Reshaping a minibinder against Immunity protein 21

A tyrosine on a strand of Immunity protein 21, from a polymorphic toxin system of Streptomycetaceae, sits amid the site considered here, with other aromatic residues beside it and acidic loops around it. A 63-residue minibinder meets this surface with a helix, a strand and its tail. All structures and outcomes below come from a structure prediction model, so real binding may differ.

Target sequence: MSLTWLETEGGPFIVVPRTSLSHWSGTEGDYDRACEVMDFAGVLALPDGAEALVLGDEPLSTAYLPAHRVLVRWYYAESEEGVADIIRAGLANAEWEEGPVLSTTGELVMFDAAYFGTEVGTLADSTTLELAAGRYRVDSTSIEPNDLTSFRVHRFVALA

Starting binder: MIYYLVITNLDTGEVYVEEIDADEDEVLSKVKDFLHENNRRFRGNYQFALYLDGTLLYVLYSR

Computed backbone of the complex, before any changes:
């Protein structure tokens, strides 16, 4: 099974509710806020009262696995073969660092934080994250099944 | 034993070589340590090829 990997041009990813894309201004202001996030993940307020998630820790190729509601970030590996199975197996025993809480109205869009949200689908590639409206804690872990393989993983944990 | 980790930027073709002095049973652990210590330096589309005496042993990639 092949994953769809998204890349940035050197900066962080941003994850914005689709209904709030017009509120992400990219390099016109919001990008600098995203670049100031030093943790694995951080949450930023948007002008319409919505929230965006920043994936910090520098740009890595990132894919969304909807079966587990996780973002998978590629540090290193021998090949793309079997990554979904590696992640599934690694999740069973993962030790999670609890992270920020993200409130969303539903569907989220991940893209390079340098772009305007209105550029998604034309100038900026994106990945859609299907989530029900609600509050989620975004946890982080590393999955390293052997010395030649390392992925960073973020999960969305639904809160009451 | 002296292993060579040949590091190629797959977008530019630039090549770096790192010597790793290790016993056979510790070399992969040392490669792992190197990759973690240098993860910011080799961000992007890189190939890491580990050699001993001209023999390719392992290849792995960052992205």
């Amino acid at each position: 099974m092949s994953l769809t990997w998204l890349e940035t041009e050197g900066g962080p990813f941003i994850v914005v509710p689709r209904t709030s894309l017009s509120h992400w201004s990219g390099t016109e202001g919001d990008y600098d806020r995203a670049c100031e996030v030093m943790d694995f993940a951080g949450v930023l307020a948007l002008p319409d009262g919505a929230e965006a998630l920043v994936l910090g820790d520098e740009p890595l190729s990132t894919a969304y696995l909807p079966a587990h509601r996780v973002l998978v970030r590629w540090y290193y590996a021998e090949s793309e073969e079997g990554v979904a199975d590696i992640i599934r197996a690694g999740l069973a025993n993962a030790e999670w660092e609890e992270g920020p809480v993200l409130s969303t109205t539903g569907e989220l869009v991940m893209f390079d934080a340098a772009y305007f949200g209105t550029e998604v689908g034309t100038l900026a590639d994106s990945t859609t994250l299907e989530l029900a409206a609600g509050r989620y804690r975004v946890d982080s872990t590393s999955i390293e099944p052997n010395d030649l393989t390392s992925f960073r993983v973020h999960r969305f944990v639904a809160l009451a | 034993m002296i292993y060579y980790l040949v590091i190629t930027n797959l977008d530019t073709g630039e090549v770096y070589v790192e010597e790793i002095d290790a016993d056979e049973d510790e070399v992969l652990s040392k490669v792992k340590d190197f990759l973690h210590e240098n993860n910011r330096r080799f961000r992007g589309n890189y190939q890491f090829a580990l050699y001993l005496d001209g023999t390719l042993l392992y290849v792995l990639y960052s992205r």

That tyrosine is the target's Tyr76, contacted by the binder's Leu35, His36 and Leu60. Every change is made in the binder, and each variant is compared with the parent sequence, the best design so far.

The first variant changes leucine 28 to tyrosine and arginine 43 to tyrosine. Leu28, on the helix, rests against target Asp147, while Arg43, in a loop, grazes target Glu58, Pro59 and Leu60. The variant ranks much lower. The rings reach target Leu148 and Pro59, but binder residues 32, 36 and 60 lose contacts, suggesting that the added bulk disturbs the fit.

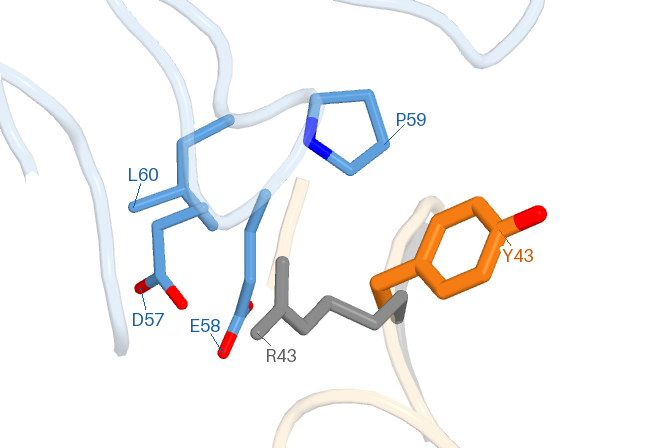
Arginine 43 to tyrosine near target Glu58 and Pro59, with the old side chain gray, the new one orange and target residues blue. The close-ups each come from a single predicted structure, whose polar contacts are dashed; only those that persist from model to model count as bonds in the text.

Next come histidine 36 to glutamate and arginine 43 to serine. The helix's His36 hydrogen-bonds to target Tyr76 and Glu144. The ranking hardly moves. Glu36 lies near the like charge of target Glu144, a cost perhaps offset as Ser43 meets target Pro59 and binder Asn39 bonds to target Tyr75.

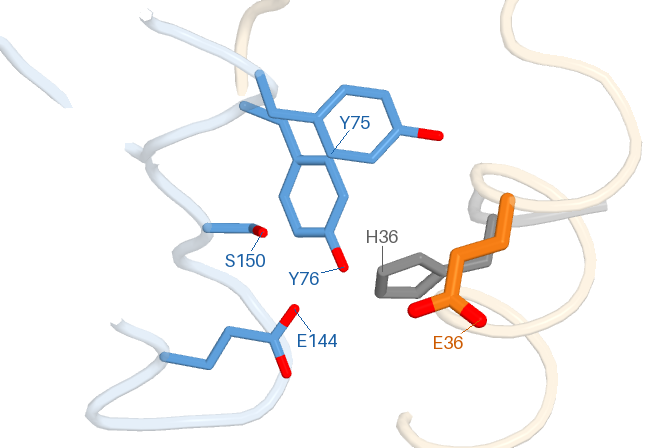
Histidine 36 to glutamate near target Tyr76 and Glu144.

Another variant takes leucine 60 to tyrosine and arginine 63 to tryptophan. On the strand, Leu60 touches target Tyr76, Glu78 and Leu148; the terminal Arg63 lies against target Trp5 and Trp74 and forms a salt bridge with Glu80. This is computed to be strongly unfavorable. Tyr60 keeps the same partners, but Trp63 loses target Trp5 and the salt bridge, a plausible cause.

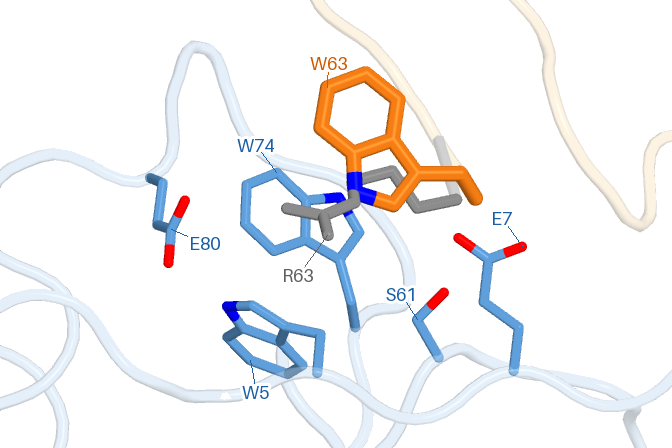
Arginine 63 to tryptophan near target Trp5, Trp74 and Glu80.

Leucine 60 to phenylalanine is paired with tyrosine 61 to phenylalanine. Tyr61 makes backbone hydrogen bonds to target Trp74 and Ala77 and touches Glu78. The pair is computed to be neutral. Phe60 keeps leucine's partners, and Phe61 loses only the Glu78 contact, as backbone bonds need no side-chain hydroxyl.

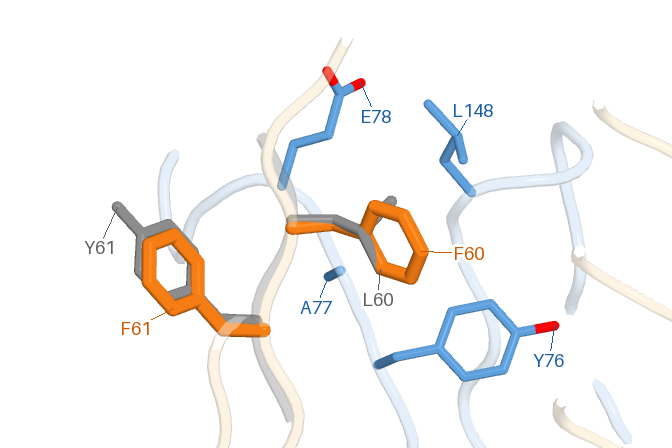
Tyrosine 61 and leucine 60 to phenylalanine near target Tyr76, Ala77 and Glu78.

Leucine 60 to arginine then accompanies serine 62 to arginine, whose serine only brushes target Trp74 through Tyr76. The result ranks far lower. Arg60 bonds to the backbone of target Asp147, Arg62 adds little, and binder His36 loses its bond to target Tyr76. A charge may sit poorly between the target's Tyr76 and Leu148.

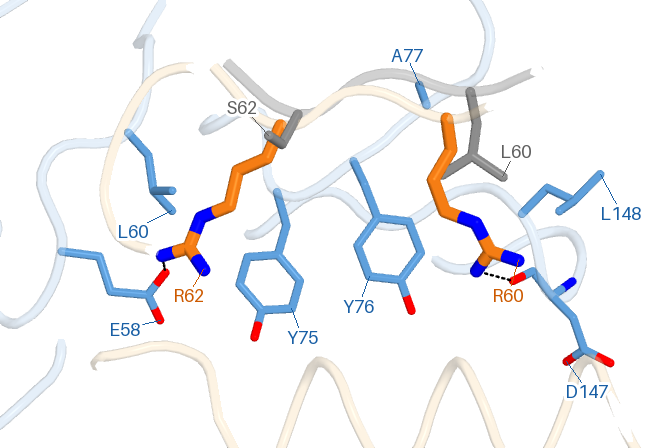
Leucine 60 and serine 62 to arginine near target Tyr76, Asp147 and Leu148.

Arginine 43 to glutamate and arginine 63 to aspartate reverse two charges, one near target Glu58 and one paired with Glu80. The variant ranks lower. Asp63 bonds to target Ser61 but loses the salt bridge and approaches Glu7, so repulsion from this acidic surface probably contributes.

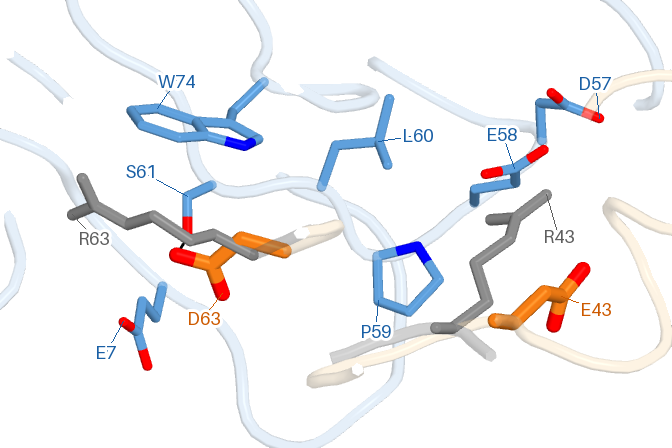
Arginine 63 to aspartate and arginine 43 to glutamate near target Glu7, Glu58 and Ser61.

Leucine 28 to lysine comes with arginine 40 to valine. On the helix, Arg40 forms salt bridges with target Asp57 and Glu58. The computed effect is very unfavorable. Lys28 touches target Asp147 and Leu148, but Val40 makes no lasting contact and binder Leu60 leaves target Tyr76. The missing charge pairs may explain part of the drop.

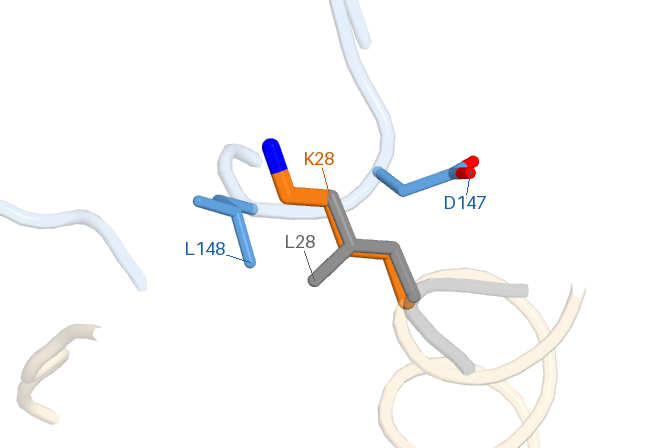
Leucine 28 to lysine near target Asp147 and Leu148.

The next changes are lysine 32 to arginine and leucine 60 to isoleucine. The helix's Lys32 forms salt bridges with target Glu144 and Asp147, and Leu60 touches target Tyr76, Glu78 and Leu148. This variant ranks higher and becomes the parent sequence. Arg32 rests on target Asp147, without those bridges in this model. Ile60 trades target Glu78 for Ala77, and binder Leu28 gains target Leu148. Branched isoleucine suits strands and may fit this nonpolar patch better, though either change could be responsible.

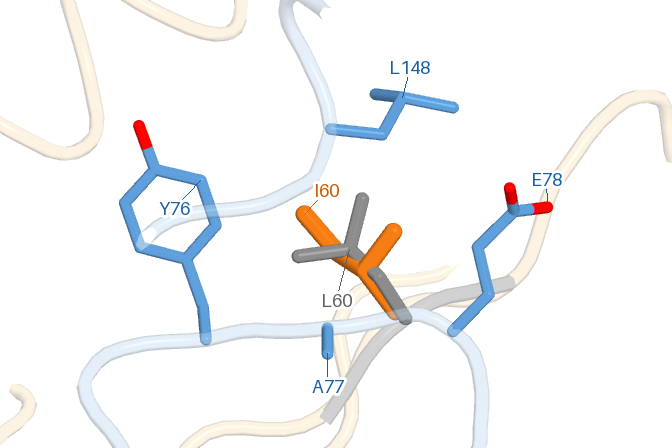
Leucine 60 to isoleucine near target Tyr76, Ala77 and Leu148.

From this parent sequence come leucine 35 to phenylalanine and isoleucine 60 to methionine. Both old side chains contact target Tyr76. The ranking is much lower. Phe35 stays on that ring, but Met60 retains only target Leu148, and binder His36 loses its bond to the tyrosine, suggesting a loosened grip there.

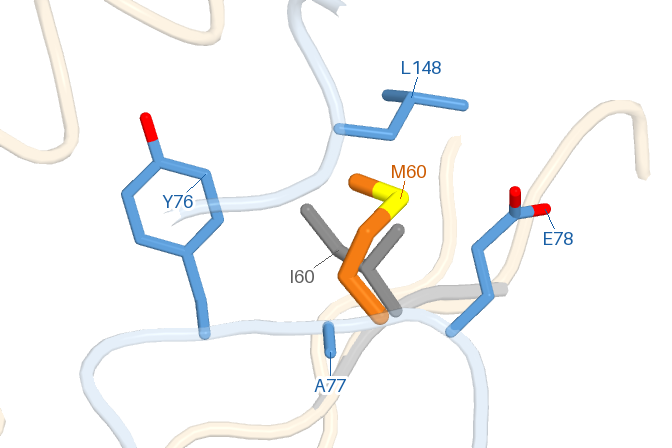
Isoleucine 60 to methionine near target Tyr76 and Leu148.

Arginine 32 to glutamine and arginine 63 to histidine alter the residues facing target Asp147 and Glu80. Together they are computed to be highly unfavorable. Gln32 keeps its contact without a charge, while His63 loses target Trp5 and Glu80. Weaker electrostatic attraction is a likely reason.

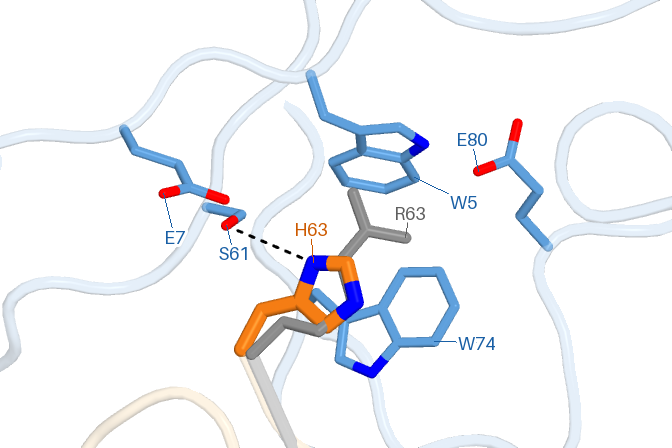
Arginine 63 to histidine near target Trp5, Trp74 and Glu80.

Arginine 32 to glutamate is tried with arginine 43 to glycine. In this parent sequence, Arg43 touches target Pro59 and pairs with Glu58. The variant ranks far lower. Gly43 has no stable partner, and Glu32 sits close to target Glu144 and Asp147, which probably repel it.

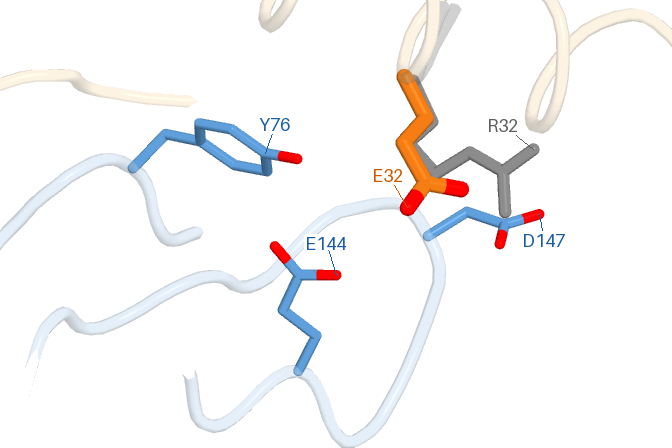
Arginine 32 to glutamate near target Glu144 and Asp147.

Leucine 35 to methionine and valine 59 to isoleucine affect one residue against target Tyr76 and a strand residue skimming target Glu78. The ranking is essentially unchanged. So are the contacts, consistent with exchanging similar hydrophobic side chains.

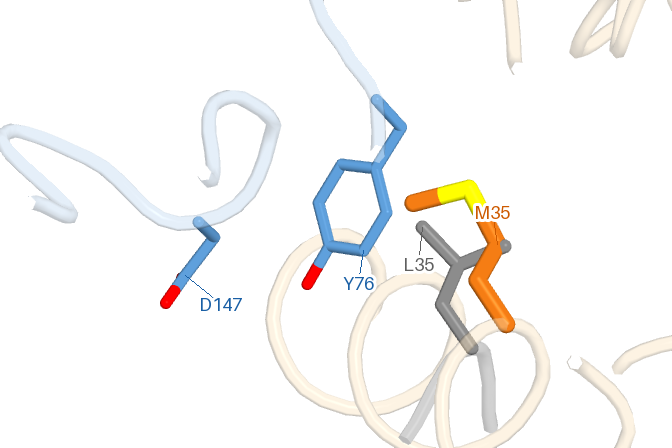
Leucine 35 to methionine near target Tyr76.

Arginine 32 to lysine, beside target Asp147, joins arginine 63 to isoleucine, beside the target's tryptophans. This ranks much lower. Lys32 pairs with target Glu144, and Ile63 still touches Trp5 and Trp74 but cannot pair with Glu80. Nonpolar contact alone seems insufficient at the tail, although the lysine may share the cost.

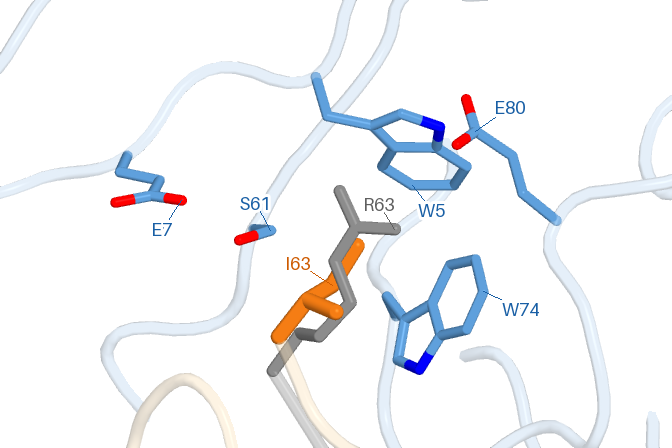
Arginine 63 to isoleucine near target Trp5, Trp74 and Glu80.

Valine 59 to lysine is combined with arginine 63 to phenylalanine, at positions facing target Glu78 and Glu80. The combination is computed to be unfavorable. Lys59 remains peripheral, and Phe63 keeps both target tryptophans, again pointing to the lost salt bridge.

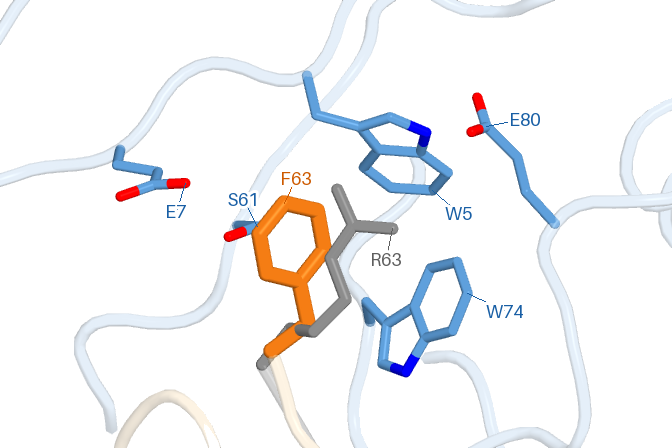
Arginine 63 to phenylalanine near target Trp5, Trp74 and Glu80.

Then come lysine 30 to valine and isoleucine 60 to tryptophan. Lys30 has no regular target partner, whereas Ile60 touches target Tyr76, Ala77 and Leu148. The variant ranks lower. Val30 stays out of contact, Trp60 exchanges target Ala77 for Glu78, and binder Leu28 leaves target Leu148, perhaps crowded by the large ring.

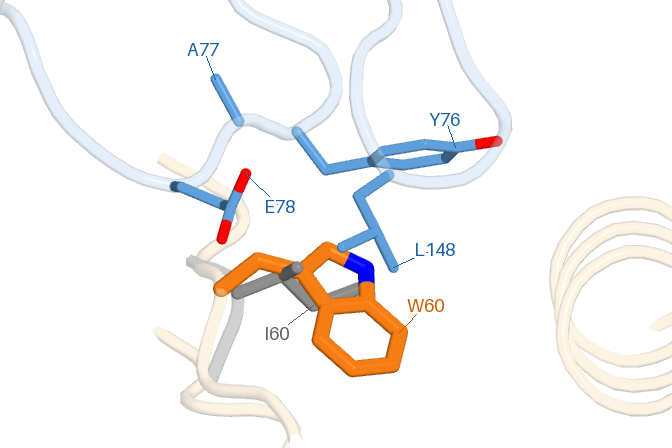
Isoleucine 60 to tryptophan near target Tyr76, Glu78 and Leu148.

Arginine 32 to isoleucine and histidine 36 to asparagine replace helix residues that contact target Asp147, Tyr76 and Glu144. The outcome is computed to be strongly unfavorable. Ile32 shifts to target Tyr76 and Asn36 bonds to Tyr75. Neither now engages the acidic loop, which may explain the loss.

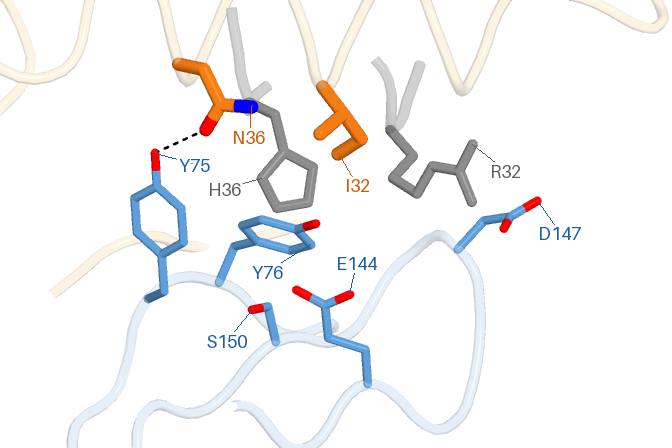
Arginine 32 to isoleucine and histidine 36 to asparagine near target Tyr75, Tyr76 and Asp147.

Asparagine 39 to lysine is paired with tyrosine 58 to lysine. The helix's Asn39 hydrogen-bonds to target Tyr75, and the strand's Tyr58 lies against target Leu148. The pair is computed to be favorable, and both changes enter the parent sequence. Each lysine keeps its neighbor, though the hydrogen bond goes, and binder Arg40 regains a salt bridge with target Glu58. Lysine's hydrocarbon stem can pack while its charge plausibly complements the acidic surroundings.

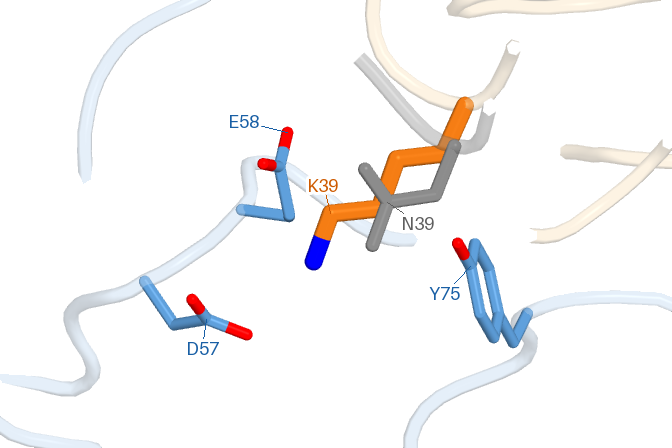
Asparagine 39 to lysine near target Asp57, Glu58 and Tyr75.

Serine 29 to alanine and serine 62 to alanine remove two hydroxyls. Ser29 makes a backbone hydrogen bond to target Asp147, and Ser62 skims the target's aromatic strand. The variant ranks about level. Both alanines make only glancing contact and binder Arg43 leaves target Pro59, so these interactions appear minor.

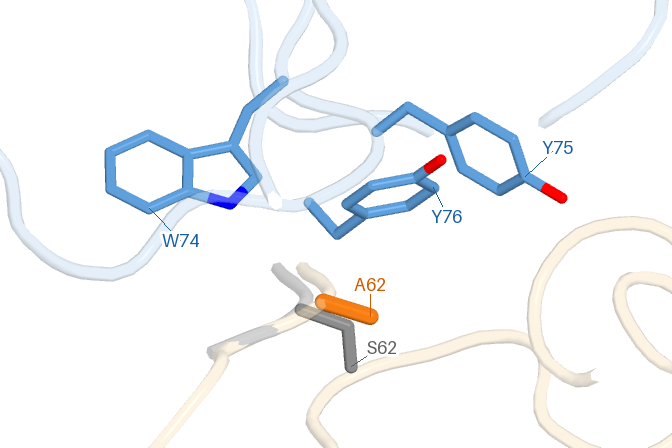
Serine 62 to alanine near target Trp74, Tyr75 and Tyr76.

Leucine 35 to methionine is tried with histidine 36 to valine. Both old residues touch target Tyr76, and His36 also bonds to it and contacts Tyr75. The computed effect is neutral. Met35 holds its place while Val36 hardly reaches either ring. Binder Lys58 gains a salt bridge with target Glu78 as binder Arg40 loses its own, a rearrangement that may balance out.

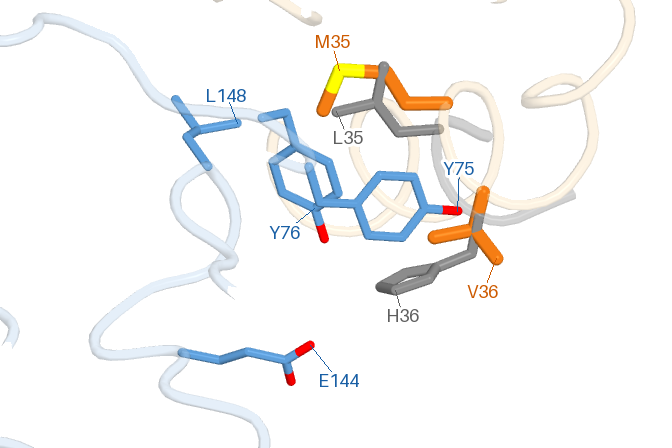
Histidine 36 to valine and leucine 35 to methionine near target Tyr75 and Tyr76.

The best design carries lysine 32 to arginine, asparagine 39 to lysine, tyrosine 58 to lysine and leucine 60 to isoleucine. It ranks higher than the start, and its interface is confidently predicted.

Final binder: MIYYLVITNLDTGEVYVEEIDADEDEVLSKVRDFLHENKRRFRGNYQFALYLDGTLLKVIYSR

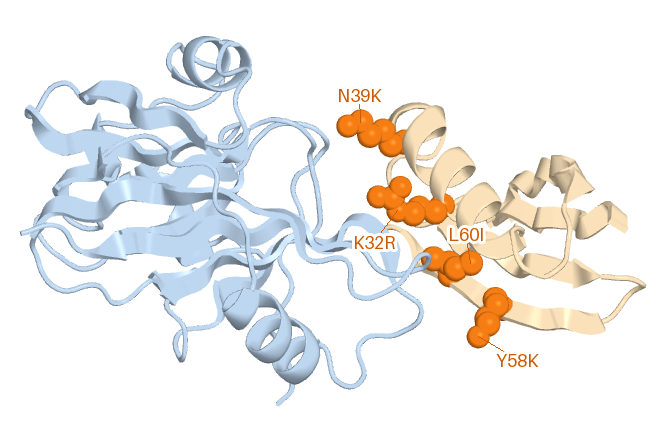
The final complex, with the target pale blue, the binder pale orange and changed side chains as orange spheres.

The predictions favor a hydrophobic center ringed by positive charge. At the center, they favor isoleucine at binder position 60 against target Tyr76, Ala77 and Leu148, leucine or methionine at 35, leucine at 28, and backbone bonds from 61 to the target strand. Around it, they favor Arg32 facing target Glu144 and Asp147, Arg40 and Arg43 facing target Glu58, lysines at 39 and 58, and Arg63, which combines tryptophan packing with a salt bridge to target Glu80. Binder positions 29, 36 and 62 tolerate some substitutions.

Because changes came in pairs, individual contributions remain inferred. The modelled results nonetheless argue against replacing Arg63, removing the positive charge at 32 or 40, or putting arginine, methionine, tyrosine or tryptophan at 60.